# Mutating a helical minibinder against RadC

The target was the DNA repair protein RadC from Cytophagales, or possibly one domain of it.

Target sequence: MELSEIQVKYVPPAKANRTKISCSKDAYQYLHKAWSELIDFQEEFYILILNRANEVLGYRKVGEGGISGVVADSKVIFGIALKCAASSIILAHNHPSGNLLPSEADLRVTKNFINIGKILELPILDHIIISSEGYYSFKDEGKFL

Starting binder sequence: SFDRELKEIERDLQREVKELRREIARNGDEPSEEIERLLERIERLIERLARLLEENARREERS

Predicted structure:
């Protein structure tokens, strides 16, 4: 029996092709284009990793999950960001229902990621909740500590 | 105890992350056993930190 493991290698886009994130809408537009075809069917958790110029170095799905919320592993998130030499992170997850309001669990998870990011000098710039029709930004809505 | 554990993990994380960033800058995209070992240690420390923060949050809710 021959096992074939898929390996993921990060290759940054050329400097001329990098997307700059200046506001939450920029992040939403990037994420909406990158998001899986399951945006209406299950909760998924993504990250954008950014350089010091707030240009996207890449994106990655880092979790998918059950009915009450997606589980996102902090060691996976920050491990990816460190490996890619990111300067900052934007968190995102979707609500298949289209309800864009954060749950209490969303608030708690976001607080923990912000705290870890401060220690690692990998600030979390925002948390975007996305649906097929729109988004909610923690930062824009004053839910960001 | 929480404050002591937090400071210890923070110190260890900051040291290992600084070393990791230095090794990545030196090696670029080249494979490196040292980078992978550093990442493994950092990931374990992040996991400990996440558990410590979660345990503390639960303790504060009960209090």
């Amino acid at each position: 029996m021959e096992l074939s493991e898929i390996q993921v290698k990060y290759v940054p886009p050329a400097k001329a092709n990098r997307t700059k994130i200046s506001c939450s809408k920029d992040a939403y537009q990037y994420l909406h284009k990158a998001w899986s075809e399951l945006i209406d069917f299950q909760e998924e958790f993504y990250i954008l990793i950014l350089n010091r110029a707030n240009e996207v170095l890449g994106y990655r799905k880092v979790g998918e999950g059950g009915i009450s919320g997606v589980v996102a592993d902090s060691k996976v998130i920050f491990g990816i960001a460190l490996k890619c030499a990111a300067s900052s992170i934007i968190l995102a997850h979707n609500h298949p229902s289209g309800n864009l309001l954060p749950s209490e669990a969303d608030l708690r998870v976001t607080k923990n990621f912000i705290n870890i990011g401060k220690i690692l000098e990998l600030p979390i710039l925002d948390h975007i909740i996305i649906s097929s029709e729109g988004y909610y930004s923690f930062k824009d809505e004053g839910k960001f500590l | 105890s929480f404050d002591r554990e937090l400071k210890e993990i923070e110190r260890d994380l900051q040291r290992e992350v600084k070393e990791l960033r230095r090794e990545i800058a030196r090696n670029g995209d080249e494979p490196s056993e040292e980078i992978e070992r550093l990442l493994e240690r950092i990931e374990r420390l992040i996991e400990r930190l996440a558990r410590l923060l979660e345990e503390n949050a639960r303790r504060e809710e009960r209090s």

The site on RadC was mostly helical. One stretch supplied Ser74, Lys75, Phe78, Gly79, Leu82 and Lys83, and another Arg108, Asn112, Asn115, Ile116, Ile119 and Leu120. Asp73, Ala85, Glu121 and Leu122 lay in adjoining loops.

The binder faced this site with two helices. It had 63 residues, so every residue mentioned with a higher number belongs to the target, and the rest to the binder. Each mutant was made from the best design so far and compared with it. All structures and outcomes here were computed, not measured in an assay.

## L13Q + L39I

Leu13, on the binder's first helix, lay against the target's Ile119 and Leu120, while Leu39, on the second, touched Lys83. Predicted affinity fell sharply, and the mutant could not be placed reliably. Polar glutamine probably suited the hydrophobic patch poorly, though the change at 39 may also have mattered.

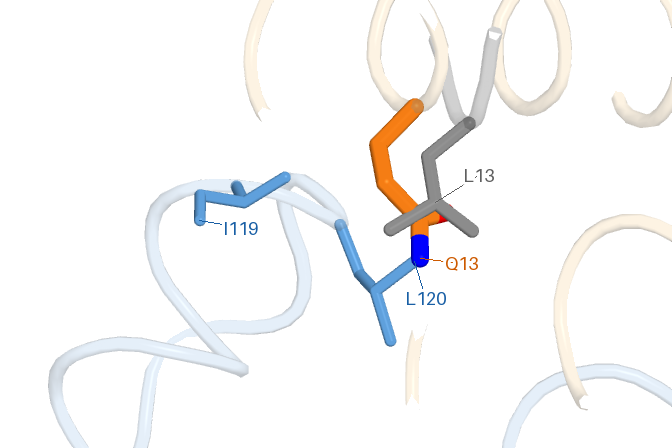
L13Q beside Ile119 and Leu120, with the old side chain gray, the new one orange and the target's residues blue. Throughout, dashed lines are the polar contacts of just the one model drawn; the text follows the consensus of the predictions, so the two can differ.

## E10W + V17L + I46E + A50S

On the first helix, Glu10 touched Ile119 and Val17 touched Leu82. On the second, Ile46 met Ser74, Lys75 and Leu120, and Ala50 grazed Ser74 and Ile116. This mutant ranked far lower, with no dependable binding arrangement. Burying a charge at 46 was one plausible cause among the four changes.

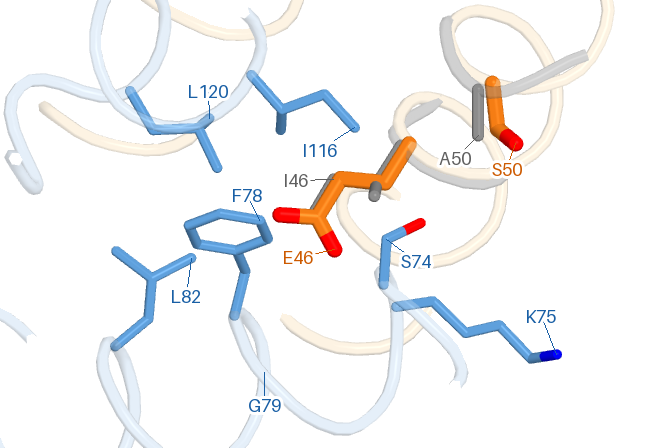
I46E and A50S, laid onto the earlier design's pose, near Ser74, Lys75, Phe78, Ile116 and Leu120.

## I24M + I46L

Ile24 only brushed Leu82 and Lys83, whereas Ile46 rested on Ser74, Lys75 and Leu120. Computed binding went down. Met24 reached Lys83, but Leu46 kept only Lys75, and Glu36 lost its salt bridge to Lys83. Leucine branches farther from the backbone than isoleucine, so shape may have mattered even with hydrophobicity preserved.

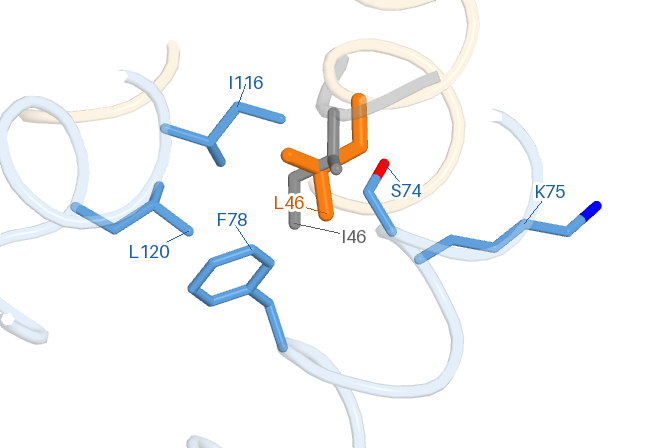
I46L among Ser74, Lys75, Phe78, Ile116 and Leu120.

## E10K + L20Y

Glu10 sat against Ile119, and Leu20 against Leu82. Predicted affinity hardly moved, and neither mutation was kept. Both new residues retained those partners, although the Val17 contact with Leu82 and the Glu36 salt bridge disappeared. Lysine could presumably offer Ile119 a stretch of hydrocarbon much as glutamate had.

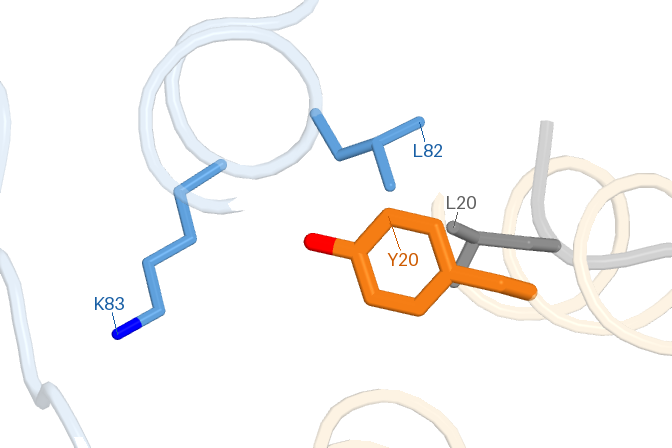
L20Y next to Leu82 and Lys83.

## L6Y + L13M + E47Q + L49F

Leu6 skimmed Ile119, Leu13 covered Ile119 and Leu120, Glu47 touched Lys75, and Leu49 met Ile116 and Ile119. Together the mutations were predicted to impair binding severely. The new residues kept much the same partners, while Val17 left Leu82 and the Glu36 salt bridge broke. A neutral mutant had suffered those same losses, so the contacts did not explain the drop.

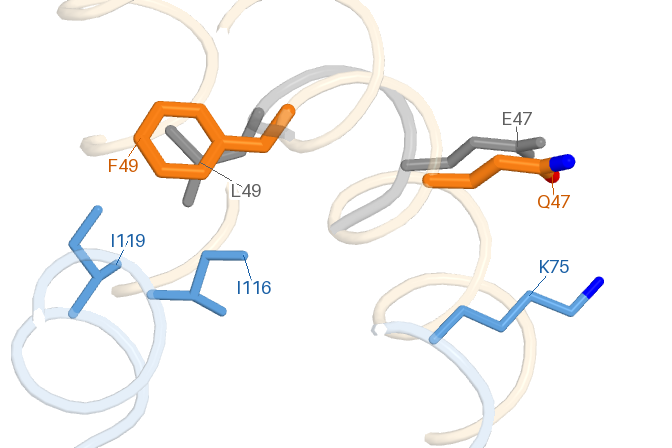
L49F and E47Q with Lys75, Ile116 and Ile119.

## R21H + E36I

Arg21 hydrogen-bonded to the Leu120 backbone and formed a salt bridge with Glu121, and Glu36 paired with Lys83. Computed binding dropped steeply, leaving the binder's position uncertain. Histidine lacks arginine's reach and isoleucine has no charge, so both polar links were probably lost.

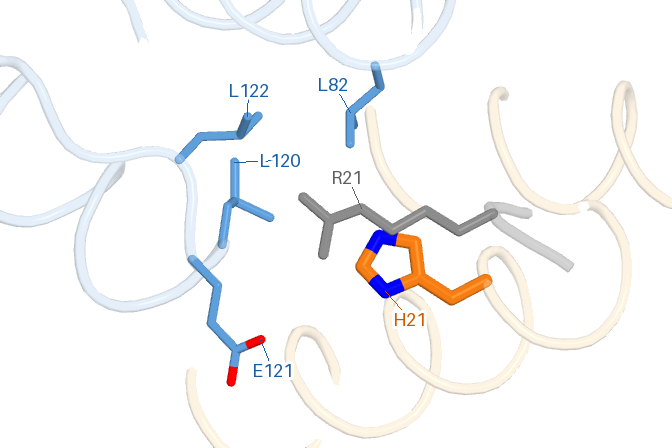
R21H near Leu82, Leu120, Glu121 and Leu122.

## I42V + E47D + L53M + A57D

Along the second helix, Ile42 grazed Leu82, Glu47 touched Lys75, Leu53 lay on Ile116, and Ala57 had no steady partner. The mutant ranked higher and became the best design so far.

Asp47 formed a salt bridge with Lys75, despite sitting near the like-charged Asp73. Met53 touched Asn115 as well as Ile116, Asp57 approached Arg108 and Asn112, and Val42 still grazed Leu82. Arg21 lost its Glu121 salt bridge. Acids facing the target's basic residues plausibly helped, but no mutation could be credited alone.

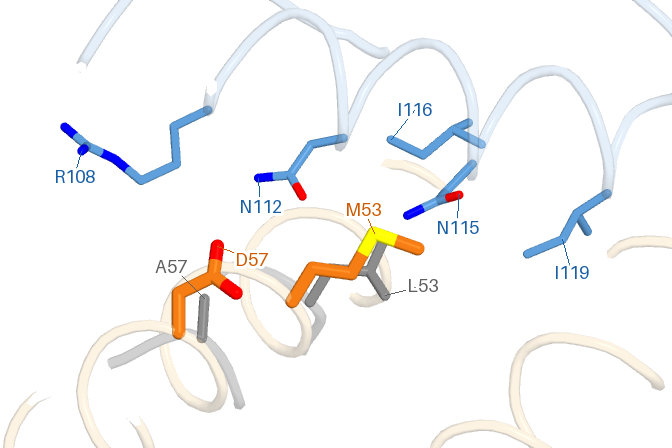
L53M and A57D facing Arg108, Asn112, Asn115, Ile116 and Ile119.

## E10R + R21K

Glu10 still touched Ile119, and Arg21 still bonded to the Leu120 backbone. Predicted affinity fell. Arg10 kept its contact, but Lys21 lost the hydrogen bond and merely brushed Leu82, Leu120 and Glu121. This suggested that position 21 needed arginine's length and hydrogen-bonding geometry, beyond its charge.

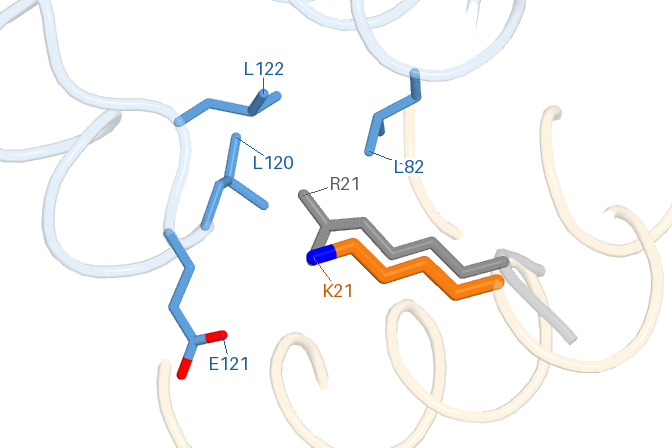
R21K alongside Leu82, Leu120, Glu121 and Leu122.

## E10K + M53Q

Glu10 rested on Ile119, and Met53 on Asn115 and Ile116. Computed binding stayed about level, so the pair was not adopted. Lys10 held its place, while Gln53 touched Asn112 and hydrogen-bonded to Asn115, apparently trading hydrophobic contact for polar contact of similar worth.

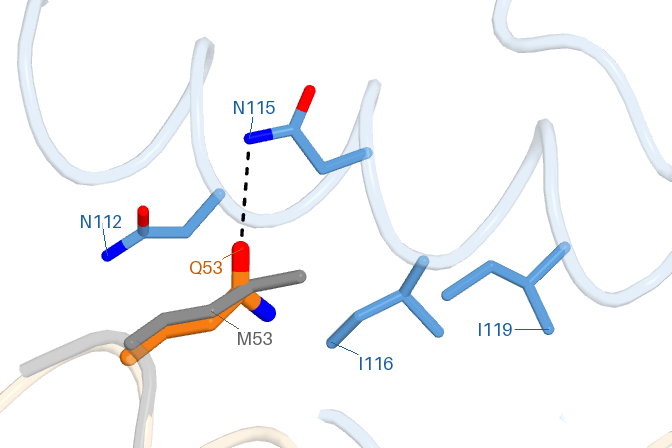
M53Q with Asn112, Asn115, Ile116 and Ile119.

## V17P + E43Y + D47R + M53L

Val17 met Leu82, Glu43 and Asp47 both touched Lys75, and Met53 spanned Asn115 and Ile116. The mutant ranked much lower and had no credible placement. Proline may have disrupted the first helix, and arginine at 47 would have faced a like charge in Lys75.

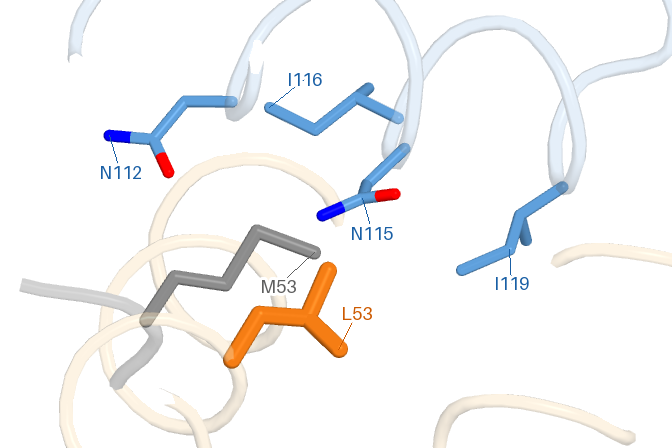
M53L near Asn112, Asn115, Ile116 and Ile119.

## L6Y + I24F

At opposite ends of the first helix, Leu6 had no steady partner and Ile24 touched Lys83. These mutations were predicted to improve binding, and both were carried forward.

Tyr6 reached Ile119 and Phe24 lay on Leu82. Val17 moved from Leu82 to Leu120, and Leu13 gained contact with Ile119, while Leu49 left Ile119 and Met53 left Asn115. The larger rings probably reached hydrophobic surface that the smaller side chains had missed.

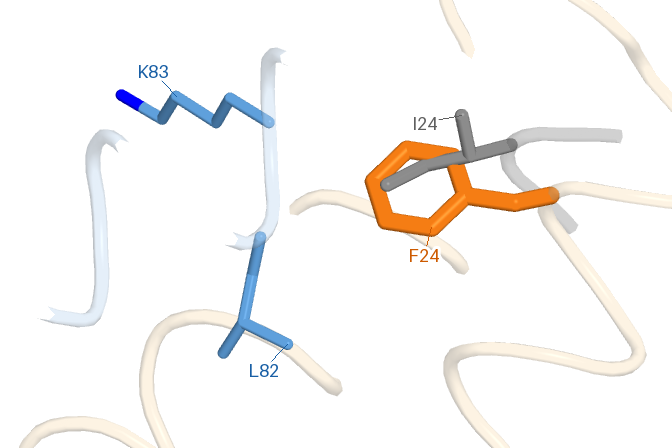
I24F beside Leu82 and Lys83.

## V17N + L20Y

Val17 now touched Leu120, and Leu20 made only glancing contact with Leu82. Predicted affinity rose, making this mutant the best design so far.

Asn17 hydrogen-bonded to the backbone of Leu120 and Tyr20 to that of Leu82, each also nestling against the same residue. Arg21 added a bond to the Glu121 backbone, though Tyr6 left Ile119 and Leu49 loosened from Ile116. Backbone groups near helix ends often lack partners, which may explain why polar side chains fitted here. L20Y had earlier appeared in a neutral mutant, so any benefit from it seemed to depend on context.

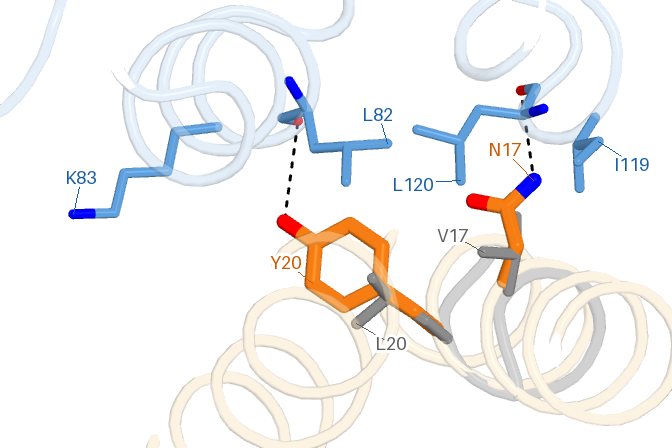
V17N and L20Y with Leu82, Lys83, Ile119 and Leu120.

## E43H + I46L + L49Y + A50L

Glu43 touched Gly79, and Ile46 sat among Ser74, Lys75, Phe78, Ile116 and Leu120. Leu49 brushed Ile116 and Ile119, and Ala50 brushed Ser74 and Ile116. Computed binding went down a long way.

Tyr49 pressed on both isoleucines, but Leu46 lost Ser74 and Phe78, and His43 and Leu50 made only light contact. Leu13 also left Leu120, and Leu39 left Leu82. Added bulk may have kept the helices from seating closely.

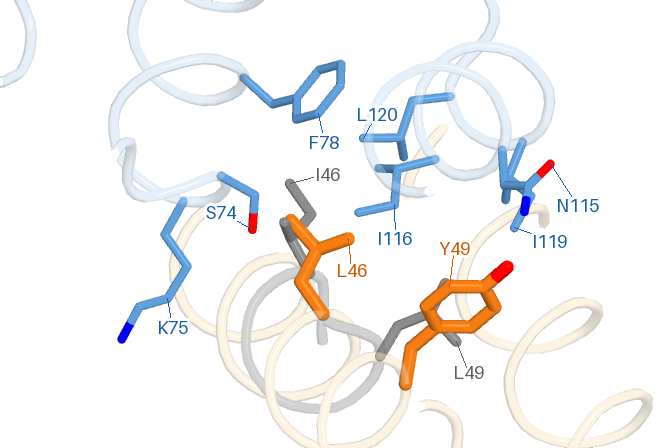
I46L and L49Y near Ser74, Lys75, Phe78, Ile116, Ile119 and Leu120.

## I46T + D47E + A50Y + E61Q

Ile46 occupied its pocket by Phe78, with Ala50 just touching Ser74 and Ile116. Asp47 and Glu61 formed salt bridges with Lys75 and Arg108, respectively. The ranking was essentially unchanged, and the mutant was set aside.

Thr46 kept Ser74, Phe78 and Ile116, while Tyr50 spread over Ser74, Asn112, Phe113 and Ile116. Glu47 preserved its salt bridge; Gln61 could not, but Asp57 gained one with Lys111. Gains and losses seemingly cancelled, and threonine's isoleucine-like branching may have helped it fit.

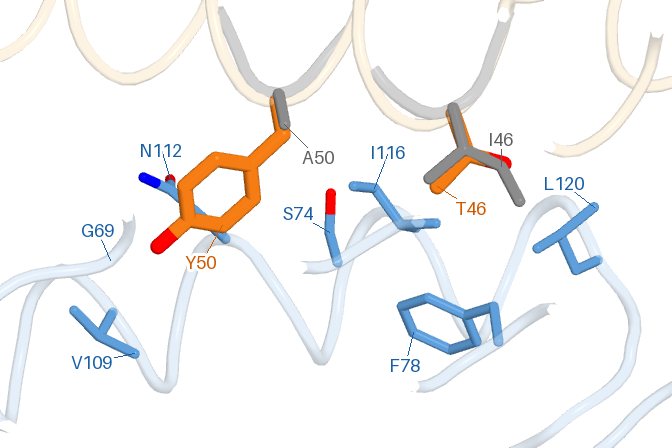
I46T and A50Y among Ser74, Phe78, Asn112, Ile116 and Leu120.

## I46D + M53L

Ile46 lay between the target's two helical stretches, and Met53 touched Asn112 and Ile116. Predicted affinity fell heavily, and the binder shifted on the target. Asp46 hydrogen-bonded to Ser74 and Asn112 but sat near the negative Asp73, while Leu53 moved to Arg108. Asn17 and Arg21 exchanged their backbone bonds to Leu120 and Glu121, respectively, for other links. The new bonds probably could not make up for the vacated hydrophobic pocket.

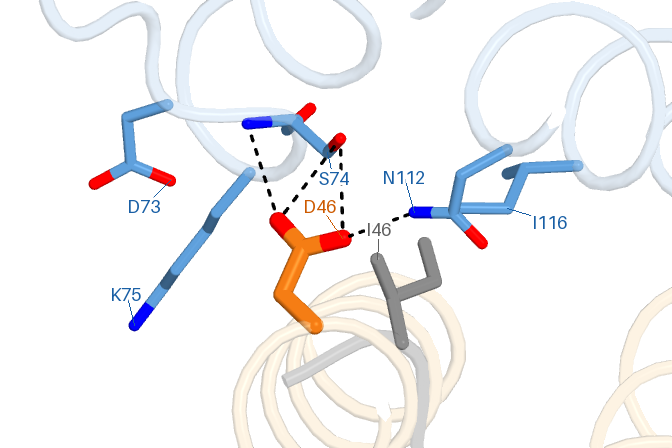
I46D near Asp73, Ser74, Lys75, Asn112 and Ile116, with the earlier binder laid onto the mutant's pose.

## E10D + N17H + D47N + E54D

Glu10 touched Ile119, Asn17 bonded to the Leu120 backbone, Asp47 paired with Lys75, and Glu54 skimmed Asn112. The mutant ranked far lower, and no trustworthy complex emerged. Though the changes looked modest, they may have cost a backbone bond and a salt bridge together.

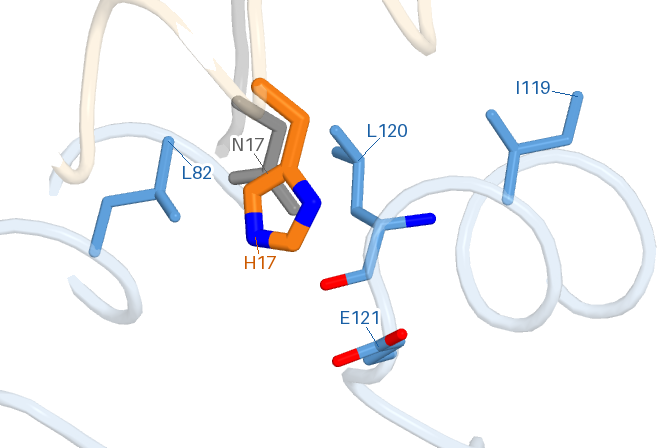
N17H beside Leu82, Ile119, Leu120 and Glu121.

## D3E + E10K

Asp3 had no steady target contact, and Glu10 lay on Ile119. Computed binding was about the same, and neither change was retained. Glu3 stayed clear of the target and Lys10 kept Ile119, again suggesting that the sign of the charge at 10 mattered little.

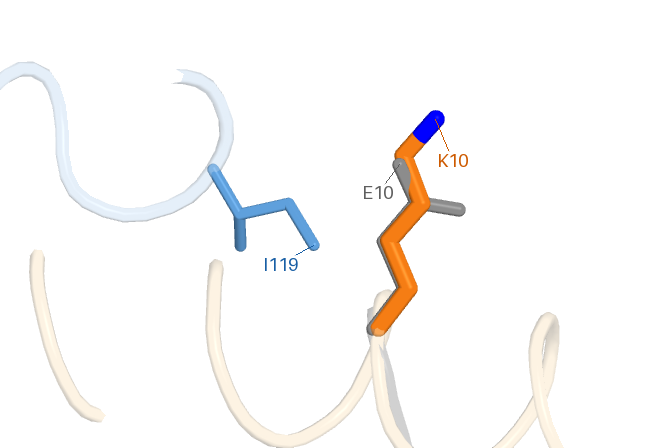
E10K against Ile119.

## N17W + R21W

Asn17 bonded to the backbone of Leu120, and Arg21 to those of Leu120 and Glu121. The pair was predicted to impair binding greatly. Trp17 kept a bond to Leu120 and added contact with Leu82, but Trp21 lay on Ala85 without either of arginine's bonds. That loss was the likelier cause, though crowding could have contributed.

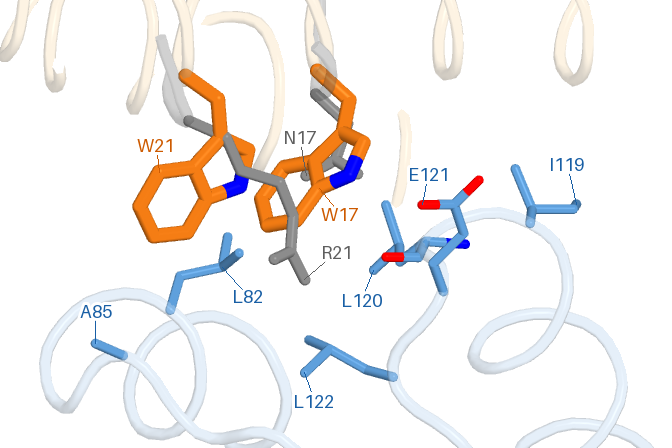
N17W and R21W with Leu82, Ala85, Ile119, Leu120 and Glu121.

## E10L + L39Y

Glu10 touched Ile119, and Leu39 fitted against Leu82 and Lys83. Predicted affinity plunged, and the binder's location became unreliable. Tyrosine may have been too large for the space at 39, but the two effects were not separated.

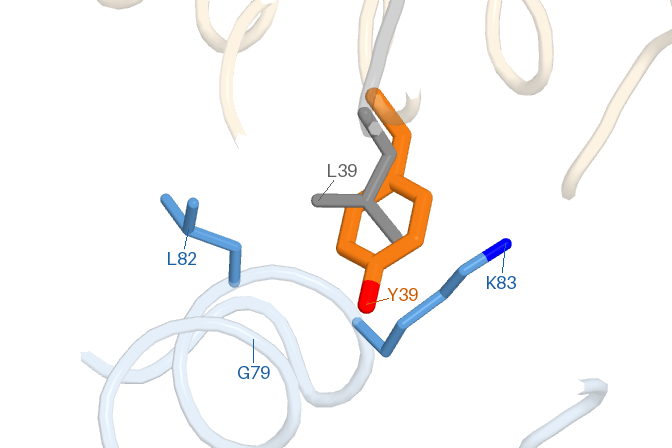
L39Y near Gly79, Leu82 and Lys83.

## What the predictions favor against RadC

The best design overall was the V17N + L20Y mutant, which also carried L6Y, I24F, I42V, E47D, L53M and A57D. It ranked far higher than the start, and its interface was predicted with confidence.

Final binder sequence: SFDREYKEIERDLQRENKEYRREFARNGDEPSEEIERLLERVERLIDRLARLMEENDRREERS

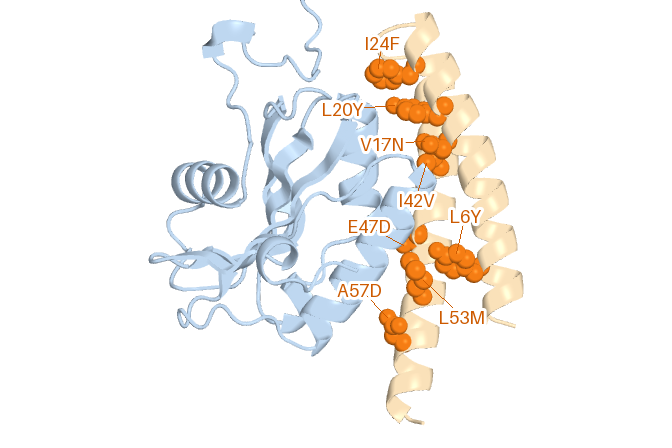
The final complex, with the target pale blue, the binder pale orange and side chains that differ from the start as orange spheres.

The predictions favor a close-fitting hydrophobic center: the binder's Leu13 on the target's Ile119 and Leu120, Leu39 on Leu82 and Lys83, and Ile46 by Phe78, Ile116 and Leu120. Threonine at 46 was tolerated in a mutant that also had Tyr50.

Beside that center, they favor side chains that hydrogen-bond to the target's backbone: Asn17 to Leu120, Tyr20 to Leu82, and Arg21 to Leu120 and Glu121, with an aromatic at 24 near Ala85. Along the second helix, they favor acids at 47, facing Lys75, and at 57 and 61, near Arg108. Long, flexible residues suited the edges, with glutamate or lysine at 10 and methionine or glutamine at 53.

They argue against an acid or leucine at 46, proline at 17, aromatics at 49, removing the negative charge at 47, and replacing Leu13, Arg21 or Leu39. Since these changes all came in combinations, each warning remains an inference.